# Side-chain changes in an antibody Fv modelled against a chemoreceptor zinc-binding domain

The target was a chemoreceptor zinc-binding domain-containing protein from the Bacteroidota/Chlorobiota group, and the sequence used may represent one domain of it. The site comprised several helical segments and the loops adjoining them. All structures and changes in binding described here were predicted, not measured.

Target sequence: MVTKEAIDAALSAHAQWKKRLQDAATNGQSDFEVEIVKKDNECQFGKWLSSLSQEEKNSEDYQKIKTVHAEFHTIAGEILKLAISGQKTDAMKMLEFGGQYGVSTGKLVLALNSWKSKL

Starting antibody Fv: VH: QVQLQQPGAELVKPGASVKLSCKASGYTFTSYEMNWVKQRPGQGLEWIGNINPRDGGTNYNEKFKRKATLTVDTSSSTAYMQLSSLTSDDSAVYYCVRPSDNRNYLRYWGQGTLVTVSA VL: DIVMTQAAPSVSVTPGESVSISCRSSKSLTDMFGISLLYWFLQRPGQSPQLLIYRGSNRASGVPDRFSGSGSGTAFTLRISRVEAEDVGVYYCLQKFDSPPTFGAGTKLELK

A model of the two together, with the target as the first chain:
Amino acid sequence: MVTKEAIDAALSAHAQWKKRLQDAATNGQSDFEVEIVKKDNECQFGKWLSSLSQEEKNSEDYQKIKTVHAEFHTIAGEILKLAISGQKTDAMKMLEFGGQYGVSTGKLVLALNSWKSKL
Amino acid sequence: QVQLQQPGAELVKPGASVKLSCKASGYTFTSYEMNWVKQRPGQGLEWIGNINPRDGGTNYNEKFKRKATLTVDTSSSTAYMQLSSLTSDDSAVYYCVRPSDNRNYLRYWGQGTLVTVSA
Amino acid sequence: DIVMTQAAPSVSVTPGESVSISCRSSKSLTDMFGISLLYWFLQRPGQSPQLLIYRGSNRASGVPDRFSGSGSGTAFTLRISRVEAEDVGVYYCLQKFDSPPTFGAGTKLELK
């Protein structure tokens, strides 16, 4: 069942990741693995999306969220890979204002807030 | 095998500064960040900060940001921590710590330097 | 900062028996992937801390299987079965969920 609380939890959980990726790039290390981070179905929100009814999955909001959420995880995984492979400058470029991370996060946040407003 | 050598003790006067060393061997020094941890009796362990020896990038615990300065000398594979404006609260054992090979957690600890601040 | 609480400052156990050590955090340490960024260390008398458990439940290399970590969210437990003399020392939990990483105050294990 889609609720405002579930969407708020998703917003909060994904908001942490800019800081985590910045720290990874600074340290050249992370407690997280690229193969897990890049997958949209390994996080709790992705599992929750998969658990929704077919009727809920037919909505345009669900389809938009599924797309932008997968894009977010792809970008986050790519940044993490660059960070832990010693490519700090490339990782930081994706994280800076106007970079791919901000674009992907902005799409996800807008889609989540749009969905929440219809509940 | 990974070894982190620290001097056993430093006796210093209040108001002075001290520069603690951590000489690394058994691995490529620039491949792993160096962490520093403070231990006071009865107060447990506190993370001070870390330094990436490849580019000198640092992260500090805000509590120690004006107390500790982390540096490296890559030619000698040595990490340094300078403690300034010493007080009795700075009397402690200070460890340098390298993460595990997969870089997920604090694995290799120096033997610690006991800093005693006494008039 | 996340506060880590180890409510028992010490525990006593008869050699060969089991003991559990608790750690609580002021904030959930479980990430969106279900990974708990919680670590356990043992500091034996006169020695540096030794990592025992990483990410809640994974044993570090060389750590006997009689050490096990469990828990999630804000509550975590280290269980030591068949306690031996070499297990004497102070046990610390550490969180790396938020910066700065923070330790609990420690729980001293003593033999009866």

The prefixes H: and L: mark the binder's heavy and light chains, and residues without a prefix belong to the target. Numbering is sequential along each chain and follows no antibody convention. Each trial was made on, and compared with, the best design up to that point, termed the reference.

## 1. H:Pro99 to histidine

Changing H:proline 99 to histidine was a large predicted loss for binding. The proline, in CDR-H3, had rested against Gln29 in a target loop, whereas the variant could not be placed on the target with confidence. Histidine is bulkier and lacks proline's backbone constraint, so either crowding or an altered loop shape may have been responsible. The starting design remained the reference.

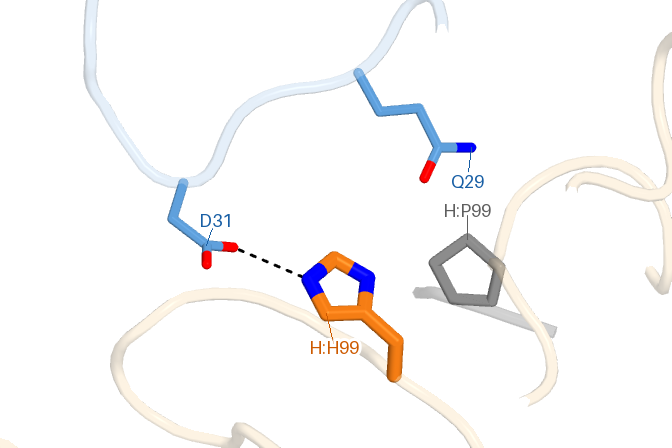
H:proline 99 to histidine beside target Gln29 and Asp31, with the old side chain in gray, the new one in orange and target residues in blue, as in all close-ups. Throughout, dashed lines are the polar contacts of just the one model drawn; the discussion ignores those that don't recur across predictions.

## 2. L:Phe33 to proline

For the L:phenylalanine 33 to proline variant, binding was expected to be much weaker than the reference's. This CDR-L1 phenylalanine had occupied a largely hydrophobic pocket lined by Trp17, Phe32, Ile36, Val37, Glu42, Cys43 and His73. With proline, no reliable binding arrangement emerged. Its small ring probably could not fill the pocket and may also have distorted the loop. The change was discarded.

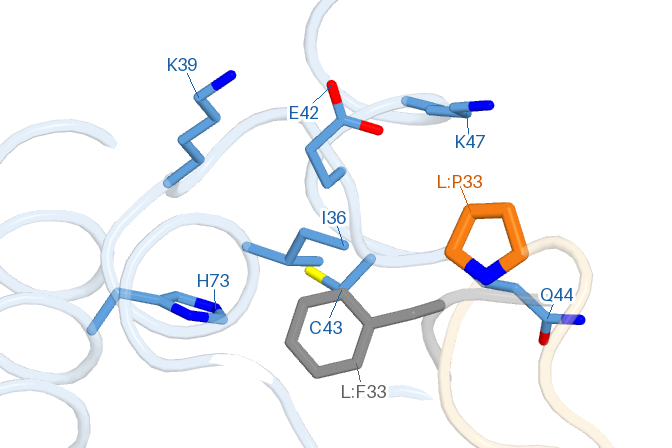
L:phenylalanine 33 to proline, with target Ile36, Glu42, Cys43 and His73 among the residues shown.

## 3. L:Gly56 to alanine

In the model, changing L:glycine 56 to alanine appeared to leave the binder about as good at binding the target as before. Neither residue made a persistent target contact from this CDR-L2 position, so the added methyl group presumably had little to act on. The reference kept its glycine.

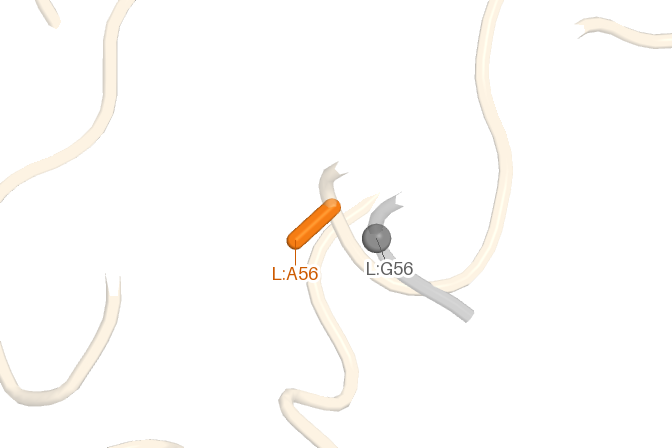
L:glycine 56 to alanine, with no target residue near enough to be drawn.

## 4. H:Ser100 to glycine

On this prediction, changing H:serine 100 to glycine made binding stronger. Neither residue touched the target consistently, but H:Arg103, further along CDR-H3, rearranged. It stopped leaning on Gln29, settled against Asp31 and formed a salt bridge with Glu33. Glycine permits backbone angles that are unfavorable for other residues, and may have let the loop bring its arginine to this acidic stretch. The variant became the reference.

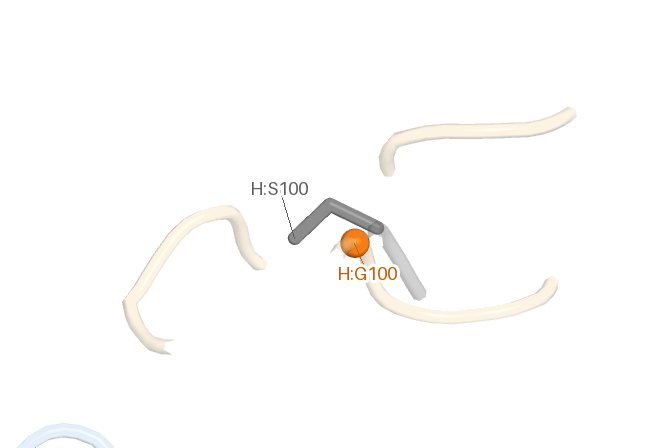
H:serine 100 to glycine, shown without target residues because none lay close enough.

## 5. L:Leu37 to isoleucine

Changing L:leucine 37 to isoleucine was a predicted loss for binding. The CDR-L1 leucine had lain against Asp31 and Phe32, while isoleucine only grazed Phe32. A hydrogen bond gained between L:Arg55 and the Asp31 backbone evidently did not compensate. The two isomers are similarly hydrophobic, but isoleucine branches nearer the backbone, which suggested that shape mattered here. Leucine was retained.

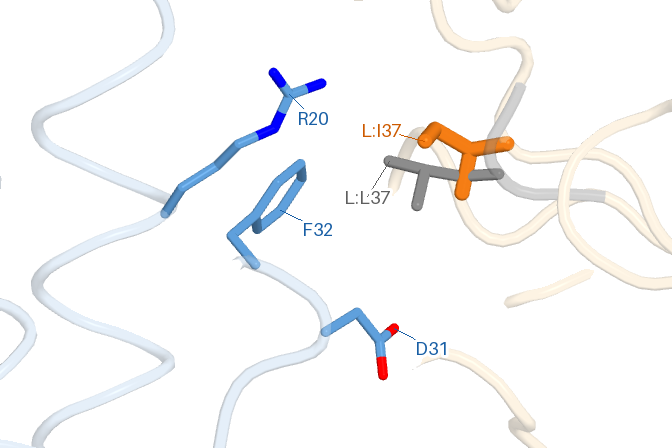
L:leucine 37 to isoleucine near target Arg20, Asp31 and Phe32.

## 6. H:Asn52 to aspartate and L:Arg55 to proline

For the variant combining H:asparagine 52 to aspartate with L:arginine 55 to proline, binding was expected to be far weaker than the reference's. H:Asn52, in CDR-H2, had hydrogen-bonded to the Thr26 backbone, and L:Arg55, in CDR-L2, had brushed Asp31. The variant yielded no trustworthy complex. Aspartate lacks asparagine's hydrogen-bond donor, while proline removed a positive charge near an acidic loop and constrained the backbone. Either could have been the cause, and neither was kept.

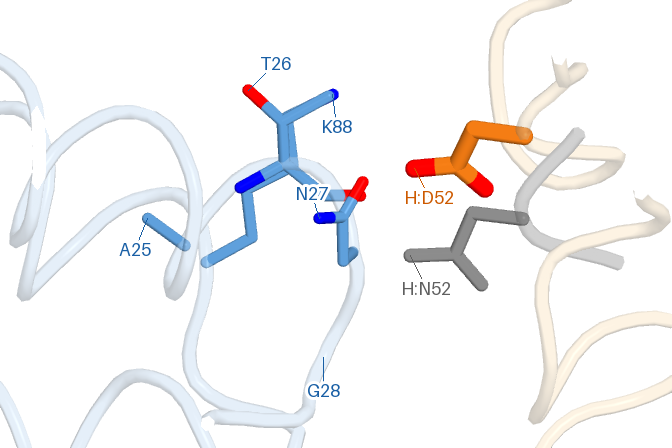
H:asparagine 52 to aspartate, one of the paired changes, near target Thr26, Asn27 and Lys88.

## 7. L:Asp31 to histidine

In the model, changing L:aspartate 31 to histidine appeared to leave the binder much worse at binding the target. The aspartate had sat against Phe32, and the variant's position on the target was uncertain. That contact alone hardly explained so large an effect. A bulkier side chain without the negative charge may have been unsuitable near Arg20, or may have disturbed CDR-L1. The reference was unchanged.

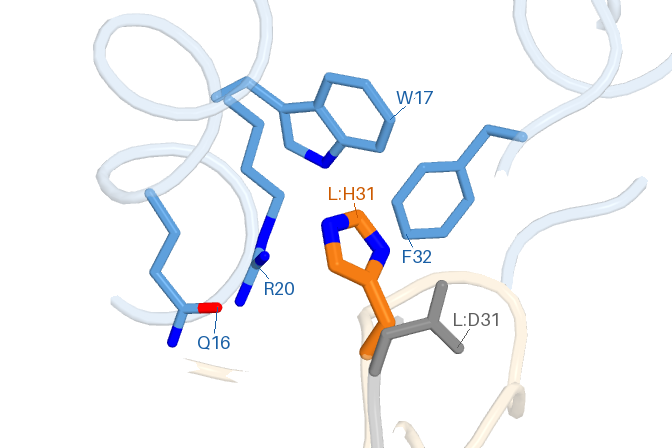
L:aspartate 31 to histidine beside target Gln16, Trp17, Arg20 and Phe32.

## 8. H:Ser31 to asparagine and L:Met32 to phenylalanine

On this prediction, changing H:serine 31 to asparagine together with L:methionine 32 to phenylalanine made binding far weaker. H:Ser31, in CDR-H1, had made a backbone hydrogen bond to Gln29. L:Met32, in CDR-L1, had nestled among Ala13, His14, Trp17 and Cys43, its backbone bonded to that of Gln44. No dependable complex was obtained. A rigid ring might not fit where flexible methionine did, although the two effects could not be separated. Both changes were dropped.

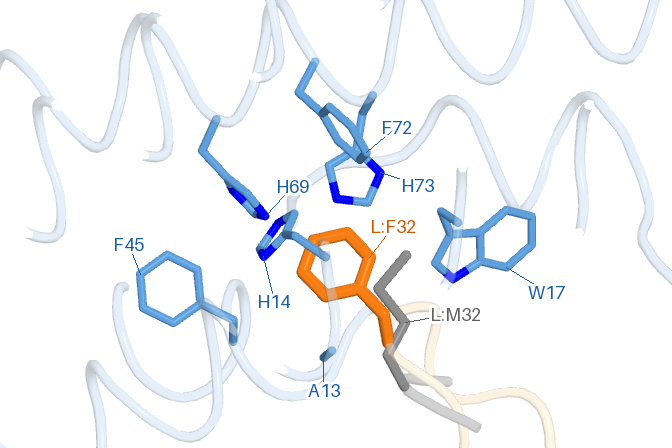
L:methionine 32 to phenylalanine, one of the two changes, with target Ala13, His14, Trp17 and His73 among the residues drawn.

## 9. L:Tyr39 to arginine and L:Asn58 to serine

Changing L:tyrosine 39 to arginine along with L:asparagine 58 to serine was a predicted gain for binding. The CDR-L1 tyrosine had scarcely reached Asp31, whereas arginine formed a salt bridge with it. Position 58, in CDR-L2, had no lasting target contact before or after.

The binder also shifted on the target. Backbone hydrogen bonds appeared from H:Ser31 to Lys88 and from H:Gly100 and H:Arg103 to Gln29. The hydrogen bonds from H:Asn52 to the Thr26 backbone and from H:Asn59 to Asn27 disappeared, as did a salt bridge between H:Asp55 and Lys88. The new charge pair was a plausible contributor, but neither change was tested alone. Both entered the reference.

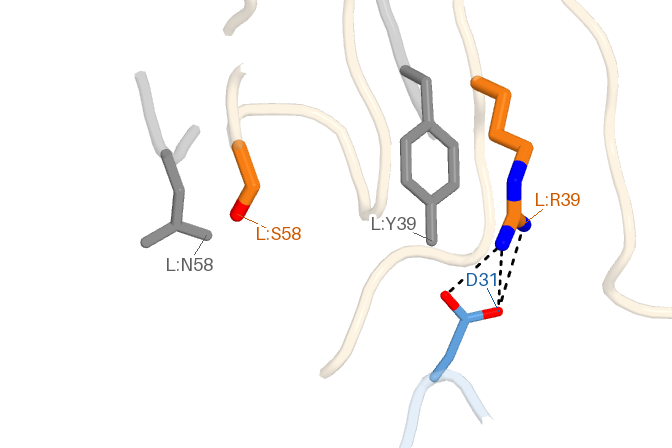
L:tyrosine 39 to arginine and L:asparagine 58 to serine, shown with target Asp31.

## 10. L:Phe33 to leucine

For the L:phenylalanine 33 to leucine variant, binding was expected to fall well below the reference's. Leucine preserved most of the pocket contacts but no longer reached His73, and the backbone hydrogen bond from H:Ser31 to Lys88 was lost. The penalty was large for so modest a difference in contacts, suggesting that the volume and flat aromatic face of phenylalanine mattered beyond hydrophobicity alone. Phenylalanine stayed.

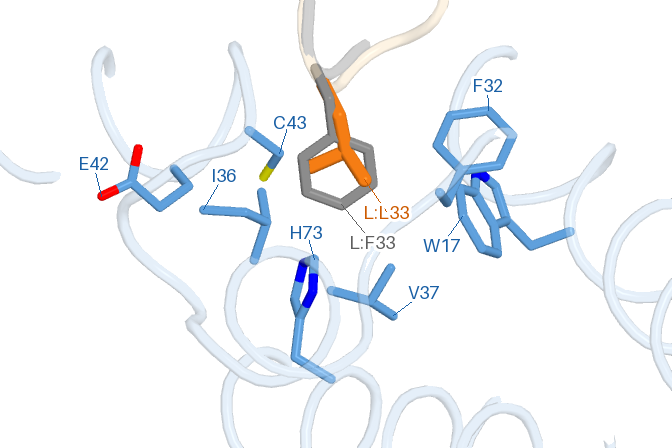
L:phenylalanine 33 to leucine among target Trp17, Phe32, Ile36, Val37, Glu42, Cys43 and His73.

## 11. L:Ser99 to tyrosine

In the model, changing L:serine 99 to tyrosine appeared to leave the binder much better at binding the target. The CDR-L3 serine had made no stable target contact. Tyrosine extended to a helix, lay against Lys19 and Asp23, and hydrogen-bonded to Asp23. Elsewhere, H:Asn52 gained a hydrogen bond to Thr26, and the L:Phe97 backbone gained one to Gln16. Tyrosine probably suited this surface because its ring could cover the aliphatic part of a lysine while its hydroxyl engaged a carboxylate. This variant became the reference.

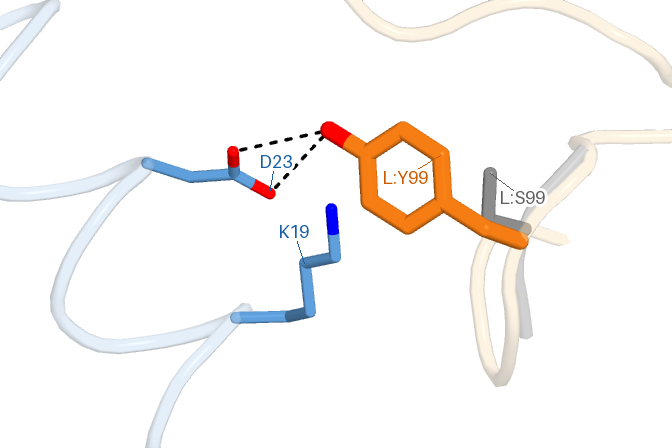
L:serine 99 to tyrosine beside target Lys19 and Asp23.

## 12. H:Asn52 to glutamine

On this prediction, changing H:asparagine 52 to glutamine made binding weaker. Glutamine still touched Thr26 but lost the hydrogen bond to it. Hydrogen bonds from the H:Glu33 backbone to Asn27 and from H:Asn59 to Lys19 also vanished, although an unfavorable approach of H:Glu33 to the like-charged Asp23 was relieved. The extra methylene probably misplaced the amide and unsettled its neighbors. Asparagine was kept.

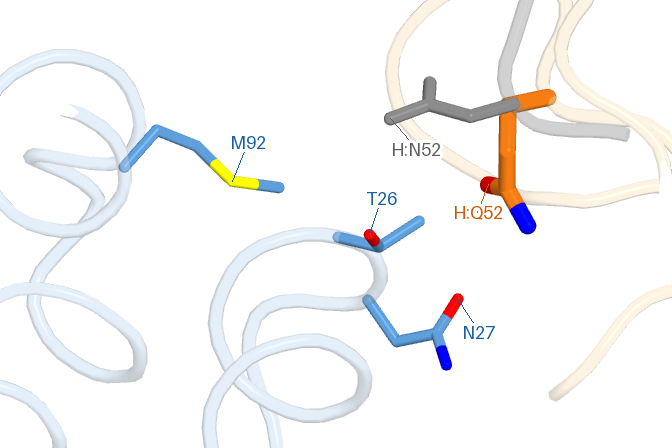
H:asparagine 52 to glutamine near target Thr26, Asn27 and Met92.

## 13. H:Arg103 to asparagine and L:Met32 to phenylalanine

Changing H:arginine 103 to asparagine together with L:methionine 32 to phenylalanine was a large predicted loss for binding. The arginine had run along Ser30 and Asp31, hydrogen-bonded to Gln29 and the Ser30 backbone, and paired with Glu33. The methionine had still occupied its recess beside Trp17. The model found no convincing placement for the variant. Short, neutral asparagine could not reproduce the salt bridge, but the phenylalanine had also featured in the loss in trial 8, so the cause remained ambiguous. Neither change was carried forward.

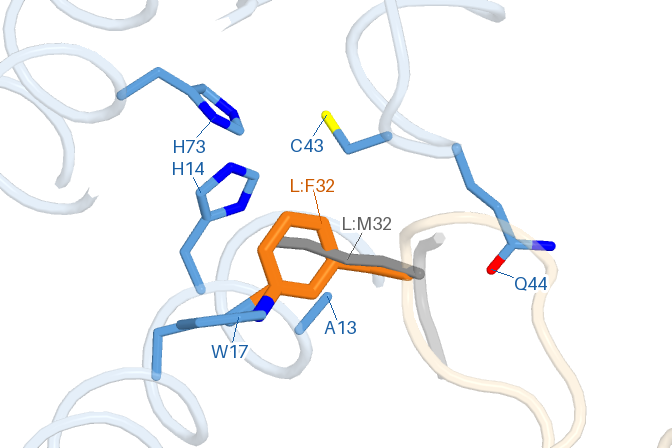
L:methionine 32 to phenylalanine, one change of the pair, among target Ala13, His14, Trp17, Cys43, Gln44 and His73.

## 14. L:Phe33 to isoleucine

For the L:phenylalanine 33 to isoleucine variant, binding was expected to be weaker than the reference's. Isoleucine maintained contact with Trp17, Ile36 and Val37 but gave up Phe32, Glu42, Cys43 and His73, again consistent with an underfilled pocket. The contacts did not explain why the penalty was milder than leucine's, and the two variants had faced different references. The reference stood.

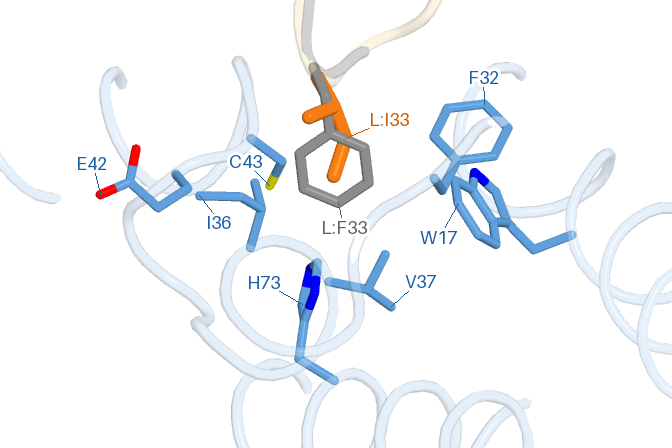
L:phenylalanine 33 to isoleucine amid target Trp17, Phe32, Ile36, Val37, Glu42, Cys43 and His73.

## 15. H:Asn52 to phenylalanine and L:Met32 to tyrosine

In the model, changing H:asparagine 52 to phenylalanine along with L:methionine 32 to tyrosine appeared to leave the binder far worse at binding the target. The original residues had hydrogen-bonded to Thr26 and filled the recess at Ala13, His14, Trp17 and Cys43, respectively. The variant's binding arrangement could not be established with confidence. Phenylalanine has no side-chain hydrogen-bonding group, and tyrosine may have overfilled the recess, but their contributions were unresolved. Both were rejected.

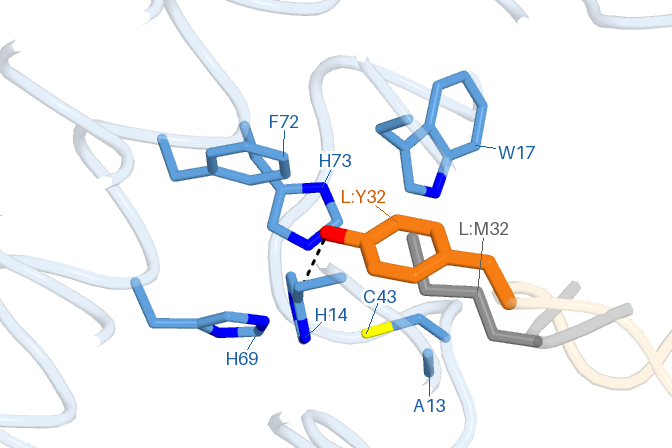
L:methionine 32 to tyrosine, one of the two changes, with target Ala13, His14, Trp17 and Cys43 among the residues shown.

## The final design and the target's preferences

The best design was that of trial 11, which carried H:Gly100, L:Arg39, L:Ser58 and L:Tyr99. It was predicted to bind far more strongly than the starting design, with a confidently modelled interface.

Final antibody Fv: VH: QVQLQQPGAELVKPGASVKLSCKASGYTFTSYEMNWVKQRPGQGLEWIGNINPRDGGTNYNEKFKRKATLTVDTSSSTAYMQLSSLTSDDSAVYYCVRPGDNRNYLRYWGQGTLVTVSA VL: DIVMTQAAPSVSVTPGESVSISCRSSKSLTDMFGISLLRWFLQRPGQSPQLLIYRGSSRASGVPDRFSGSGSGTAFTLRISRVEAEDVGVYYCLQKFDYPPTFGAGTKLELK

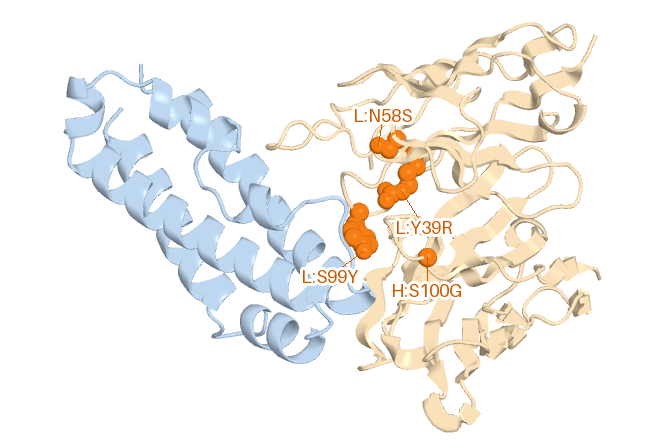
The final complex, with the target in pale blue, the binder in pale orange and side chains that differed from the start as orange spheres.

The predictions favored a closely fitted hydrophobic anchor from CDR-L1, with aromatic L:Phe33 in the pocket between Trp17 and His73, flexible L:Met32 beside it, and L:Leu37 against Phe32. Around this anchor, they favored designs that met the target's acidic loop with positive charge, L:Arg39 at Asp31 and H:Arg103 at Glu33, the latter apparently helped by glycine at H:100. On the helical surface, they favored tyrosine at L:99 across Lys19 and Asp23, and the short amide of H:Asn52 at Thr26.

The changes to avoid, on these predictions, were smaller non-aromatic residues at L:33, isoleucine at L:37, a longer amide at H:52, and histidine in place of H:Pro99 or L:Asp31, which formed a salt bridge with Arg20 in the final model. Aromatic rings at L:32 were also suspect, since every variant bearing one fared much worse, although always in company with a second change.